The target is the aminoacyl-tRNA synthetase class I anticodon-binding domain-containing protein from Albitalea terrae.

Target sequence: MTDDQASHVAHTMAFVLGELNLRRLIALSHGRARPGRAAFELIAPILCRDAPKNWAQLTSLGLAPREIIDAGERAVRVFERLPRWAAEDLDQALDALCVELDGTRRDVDAALSVLVLSSQTGLPLAPVLEALGQSECIARLHDSTRAYRACQMVG

Starting minibinder: SERRADEELDEILQDIIEEQRRELKAAAKAMEEEGGDGDEEAVSERLESLERRFLWRLYEAVADFLEEQEEEEEQ

Every structure and binding effect here is computed, and only experiments could confirm them.

What happens when the binder takes the replacements R21M, E40G, L58G and Q69L? Predicted affinity falls sharply, so the starting design remains the template, the best so far and the base for the next round. M21 still lies against the target's M13, but G58 has no side chain to rest on the target's V16 as leucine did. Both new glycines sit in the binder's second helix, so they may weaken it as well as thin the interface.

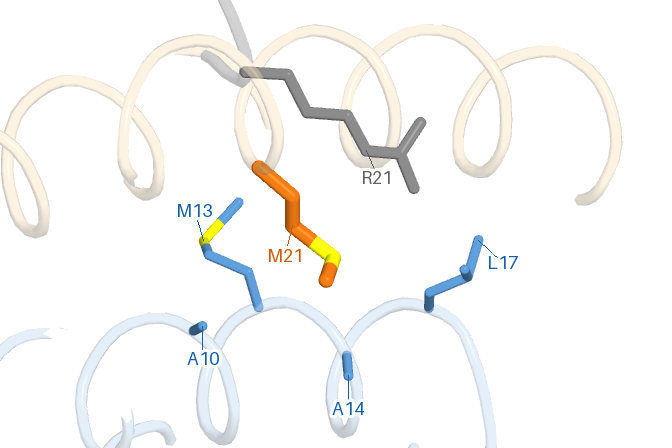
R21M beside target A10, M13, A14 and L17, with the old side chain gray, the new one orange and target residues blue. Throughout, dashed lines are the polar contacts of just the one model drawn; a bond that most other predictions lack is treated as absent in the text.

How does the binder fare with D6E, I17L, E40R and R52E? Predicted affinity holds about level, and the template is unchanged. E6 preserves the salt bridge to target R23, and the binder's L17 meets the target's L17 as isoleucine did. Reversing the charge at binder position 52 trades a salt bridge with target E41 for one with target R37. With both charges nearby, this position seems able to find a partner either way.

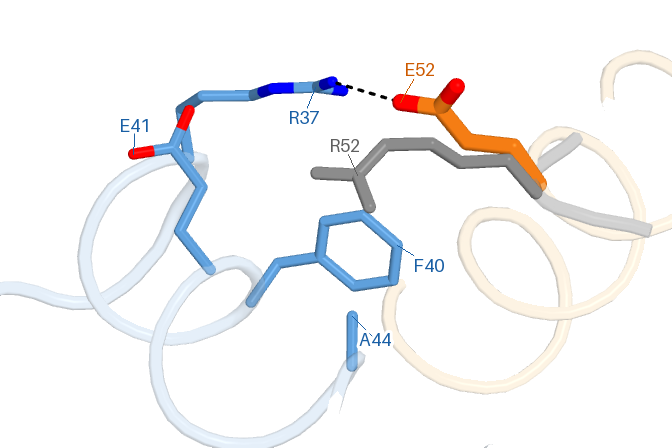
R52E with target R37, F40, E41 and A44.

What about L9E, F54Y, Y59R and L66F together? They bring a steep fall in predicted affinity, and the variant cannot be placed reliably on the target. In the template, binder Y59 nestles among target I26, H30, G36, A39 and F40, hydrogen bonding to H30 and the backbone of G36. A flexible, charged arginine is probably a poor substitute for that ring, though the binder's hydrophobic contacts at F54 and L66 are altered too.

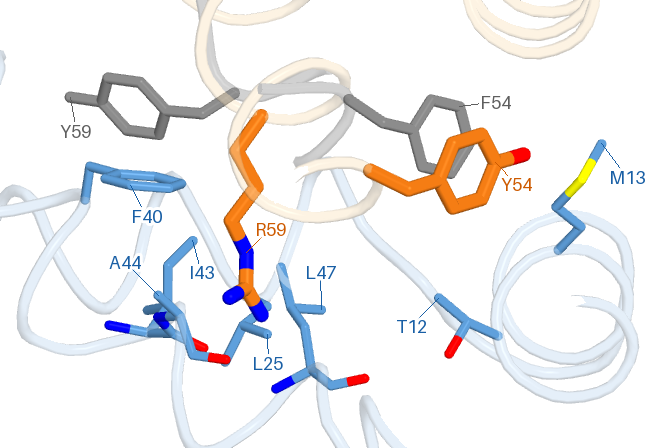
Y59R and F54Y laid onto the earlier design's pose, near target M13, F40, I43 and L47.

Where do V43Y, E51N, L55G and Y59N lead? Predicted affinity drops far below the template's, again without a trustworthy binding mode. Binder L55 normally lies on the target's F40 and L47, and E51 hydrogen bonds to target H8 and T12. Shrinking these along with Y59 plausibly removes much of what seats the second helix.

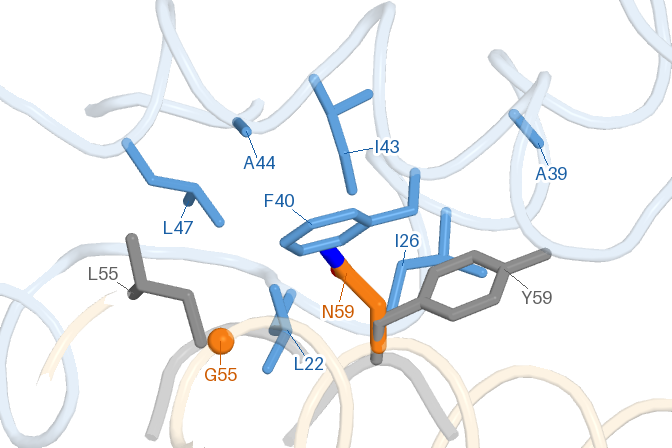
Y59N and L55G laid onto the earlier design's pose, near target I26, A39, F40 and L47.

Now suppose the replacements are I17L, V43S, R52L and A63V: which way does the prediction move? Predicted affinity falls. The binder's L17 spreads onto target M13 and V16, but L52 cannot form the salt bridge to target E41 and only grazes F40. Binder L66 also slips off target A27. These losses may outweigh the wider packing of the first helix.

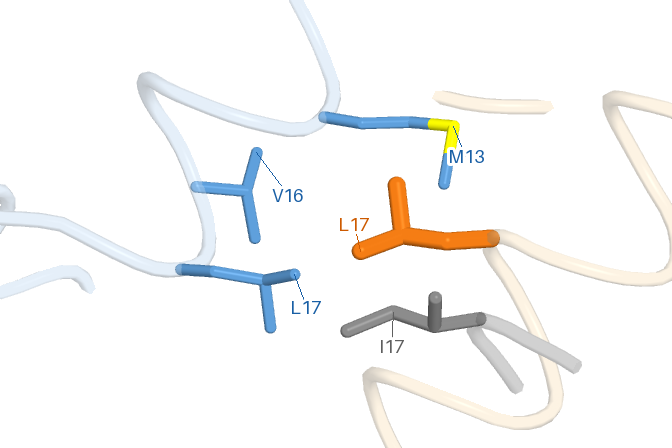
I17L with target M13, V16 and L17.

What comes of L47S, E51K, L55Y and L58R? The result is a large fall in predicted affinity, despite several new contacts. K51 forms a salt bridge with target D50, and Y55 reaches target M13 and C48. However, S47 gives up the leucine's packing on target M1 and Q5, and R58 leaves target V16 for M13. Bringing a charge into this hydrophobic stretch could cost more than the new contacts repay.

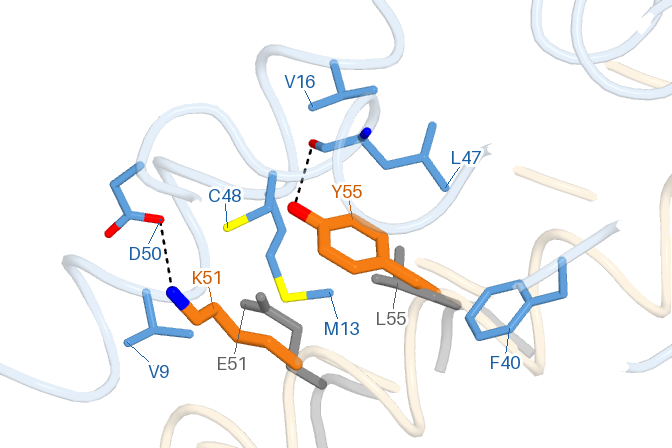
L55Y and E51K with target V9, M13, F40, L47, C48 and D50.

And if the binder receives R21K, L47I, L55Q and A63L? Predicted affinity falls a long way. Q55 still meets the target's F40 and L47, but offers a polar amide to nonpolar side chains, a likely mismatch. The binder's I47 only brushes target Q5, while its F54, Y59 and L66 lose packing on target M13, H30 and A27, respectively.

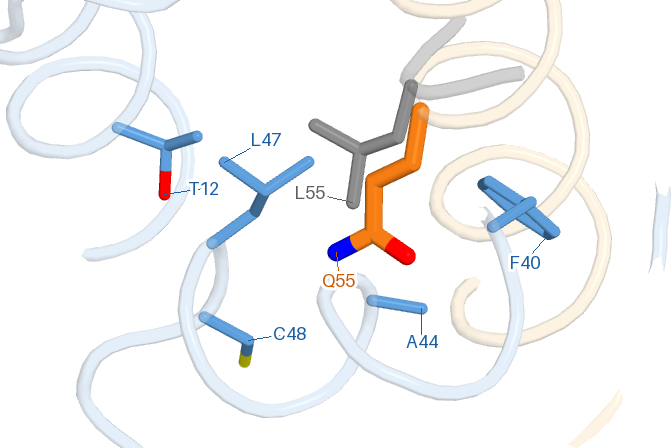
L55Q with target T12, F40, A44, L47 and C48.

What do Q20S, E51R and F65Y do? Predicted affinity rises, and this variant becomes the template with all three replacements. Glutamate at binder position 51 hydrogen bonded to target H8 and T12. Arginine keeps a bond to T12, lays its long chain against target V9 and C48, and forms a salt bridge with D50, so it appears to suit both the nonpolar surface and the nearby acid. Y65 adds a hydrogen bond to target R23, and the smaller S20 stays on target M13. The gain belongs to the set, since none is tried alone.

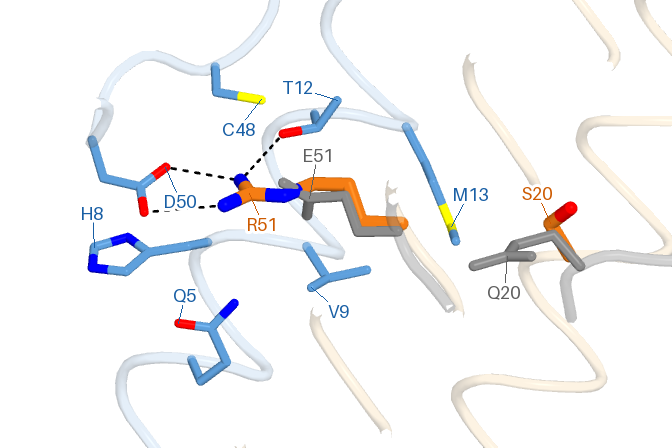
E51R and Q20S with target H8, V9, T12, M13, C48 and D50.

How does this template respond to L24W, E40T and L66Q? With these, predicted affinity falls. Binder L24 covered target V9, A10 and M13, whereas the bulkier tryptophan sits on A6 and V9. Q66 hydrogen bonds to the backbone of target R23 but abandons I26 and A27. Leucine seems the closer fit to both hydrophobic patches.

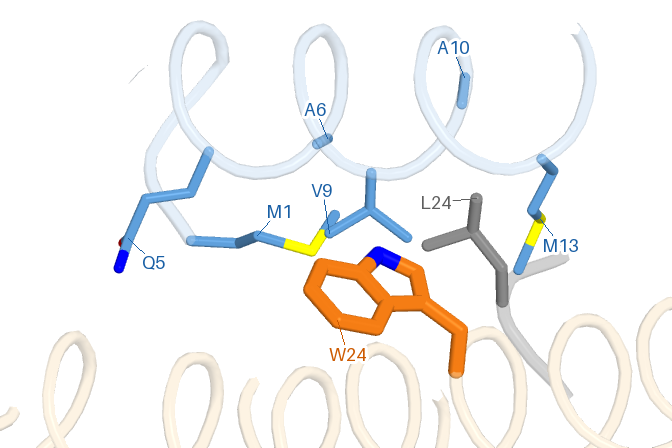
L24W with target A6, V9, A10 and M13.

What follows from L24P, L47I and F54Q? A sharp fall in predicted affinity. P24 loses target A10 and M13, and proline, lacking a backbone NH, probably distorts the binder's first helix. Q54 remains on target M13 but replaces an aromatic face with a polar group. The binder's I47 shifts from target A6 to T2, and the salt bridge from binder D6 to target R23 disappears.

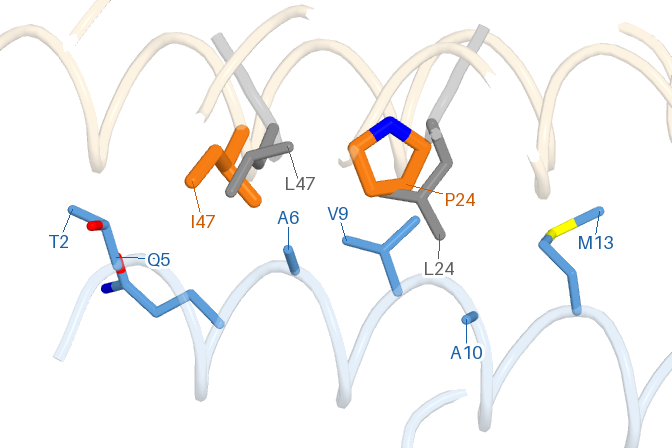
L47I and L24P with target T2, Q5, A6, V9, A10 and M13.

What is the effect of R21Q, R51E and R52D? Predicted affinity goes down. Back at binder position 51, glutamate still hydrogen bonds to target T12, but now puts a negative charge near D50, where arginine made a salt bridge. The short D52 loses target E41 without picking up R37 as glutamate did earlier. Poorer charge pairing is a reasonable explanation.

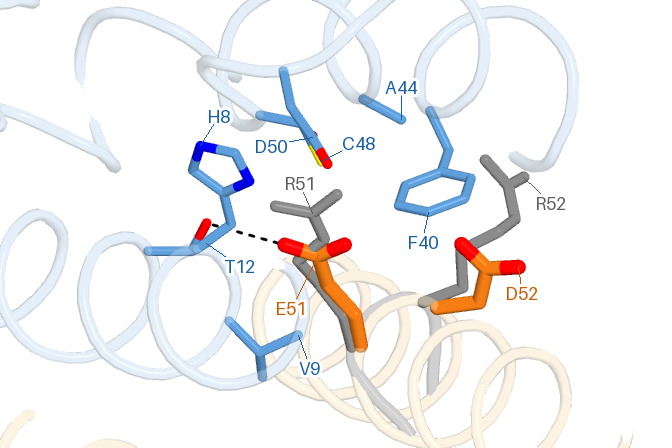
R51E and R52D with target V9, T12, F40, C48 and D50.

Which way do L9I, R52M, Y59F and A63M take the design? Toward lower predicted affinity. F59 retains most of the tyrosine's packing, but without a hydroxyl it loses the hydrogen bonds to target H30 and G36. M52 forfeits the salt bridge to target E41. New packing by I9 on target R23, and by M63 on target I26 and H30, apparently does not make up the difference.

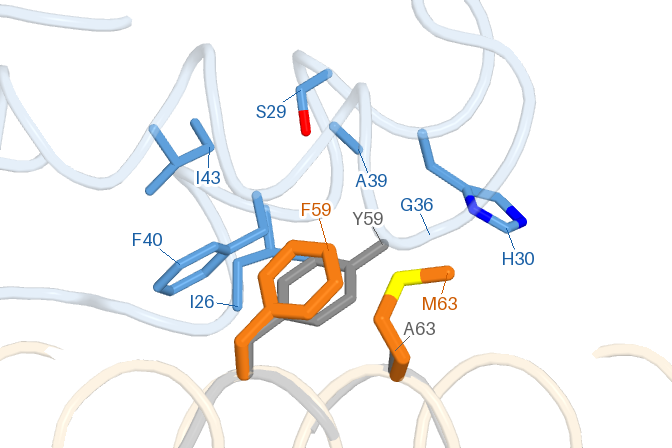
Y59F and A63M with target I26, H30, G36, A39 and F40.

What happens with D6E, I17L, E45R and L47F? Predicted affinity climbs, and all four replacements pass into the template. The binder's F47 spans target T2, Q5 and A6, where leucine covered only the latter two. Its L17 adds target M13, its L13 and L58 both settle against the target's L17, and E6 keeps the salt bridge to target R23. R45 has no lasting contact with the target. Because D6E and I17L also appeared in a neutral round, the broader ring at 47 is a tempting explanation, but no variant isolates it.

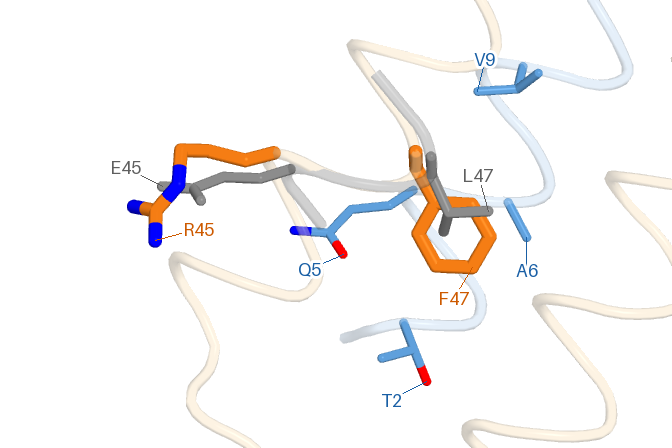
L47F and E45R with target T2, Q5, A6 and V9.

How do W56E, Y59I, A63V and L66W compare with that template? Predicted affinity plunges. E56 gains a salt bridge to target R37 but gives up tryptophan's packing on G36 and R37. I59 moves toward target I43 and A44, leaving I26, H30 and G36 and the tyrosine's hydrogen bonds behind, while W66 loses target R23. A new ion pair seems poor compensation for the aromatic rings at 56 and 59.

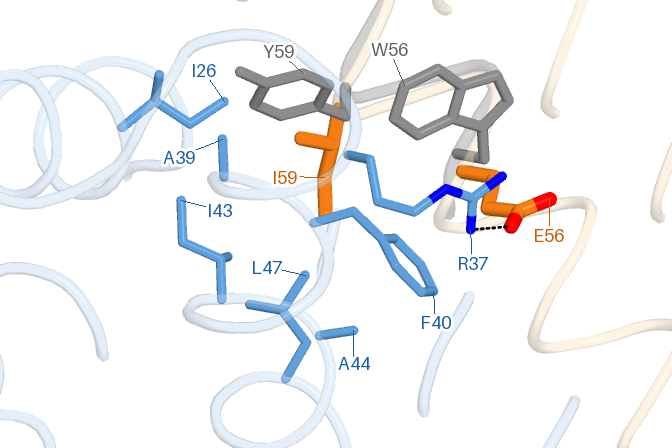
Y59I and W56E with target I26, R37, A39, F40, I43 and A44.

What changes with L9I, R51T and Y65F? Here predicted affinity falls. T51 only skims target V9, T12 and C48, losing arginine's salt bridge to D50 and its hydrogen bonds to T12 and the H8 backbone. I9 and F65 meet target R23 much as their predecessors did, so the loss of length and charge at 51 is the likeliest cause.

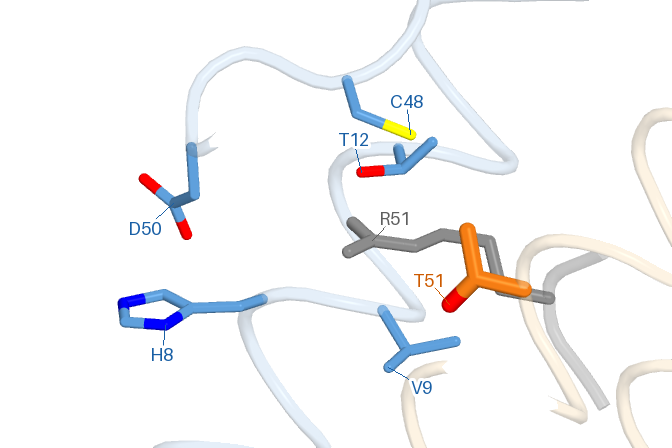
R51T with target H8, V9, T12, C48 and D50.

What does the combination D10R, F54L, L55F and Y59R give? Predicted affinity falls steeply, and no dependable complex emerges. The template's L55 fits among target T12, V16, F40 and L47, where a rigid ring might be crowded. Arginine again displaces binder Y59, making it a suspect, although there are no new contacts from which to judge.

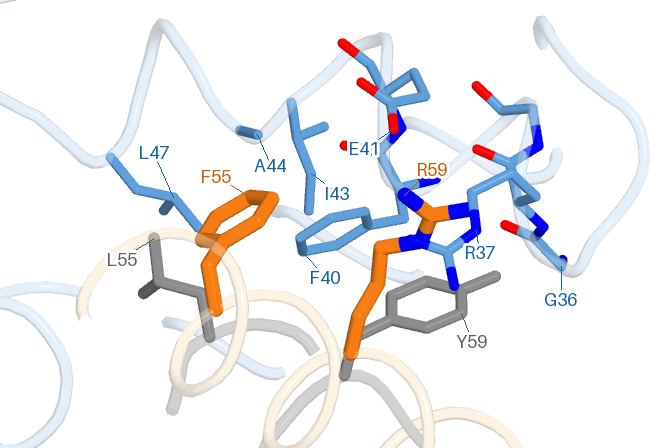
Y59R and L55F laid onto the earlier design's pose, near target G36, R37, F40, I43 and L47.

And how do L9D, A28Y, Y65D and L66M turn out? They lower predicted affinity greatly. D9 and D65 each form a salt bridge with target R23, Y28 hydrogen bonds to target D3, and M66 keeps the leucine's contacts. Yet binder E6 loses its own bridge to target R23, the ring that lay against that arginine is gone, and binder L24 and F47 lose target M13 and T2, respectively. The contacts do not fully explain so large a fall, though aspartate's low helix propensity may contribute.

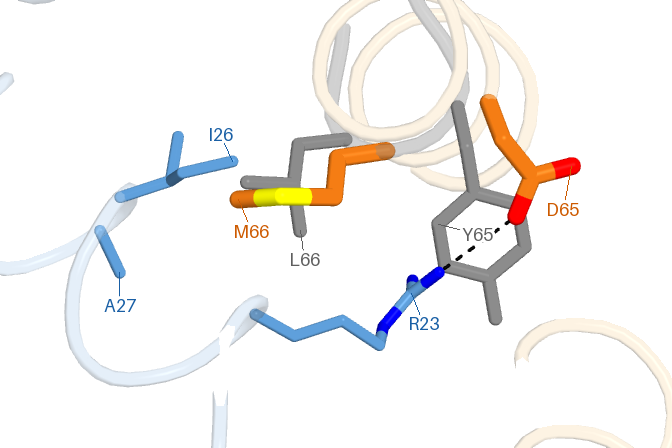
L66M and Y65D with target R23, I26 and A27.

The best design overall comes from round thirteen. It carries D6E, I17L, Q20S, E45R, L47F, E51R and F65Y, with a confidently modelled interface and higher predicted affinity than the start.

Final sequence: SERRAEEELDEILQDILEESRRELKAAAKAMEEEGGDGDEEAVSRRFESLRRRFLWRLYEAVADYLEEQEEEEEQ

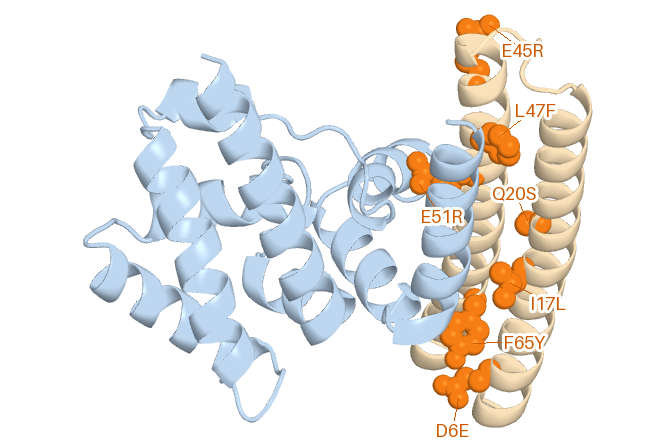
The whole final complex, with the target pale blue, the binder pale orange and side chains that differ from the start as orange spheres.

So what does this target want? Bearing in mind that replacements always came in groups, the predictions favor a largely hydrophobic face on the binder's second helix. F47 covers target T2, Q5 and A6, and F54 rests on target M13. Leucines at 55 and 58 lie around target V16, W56 rests on target R37 and F40, and V62 and L66 meet target R23 and I26. On the first helix, leucines at 17 and 24 flank target M13.

They also favor polar groups with specific partners: tyrosine at binder position 59 for target H30 and G36, and a long, positive arginine at 51 for target T12 and D50. Position 52 fares best with a long charged side chain reaching target E41 or R37, while an acid at 6 and a ring at 65 suit target R23.

The predictions argue against glycine or proline in the contacting helices, polar side chains in place of the hydrophobic ones, and any of the tested substitutes for Y59. Designs that gain salt bridges while surrendering packing also fare poorly.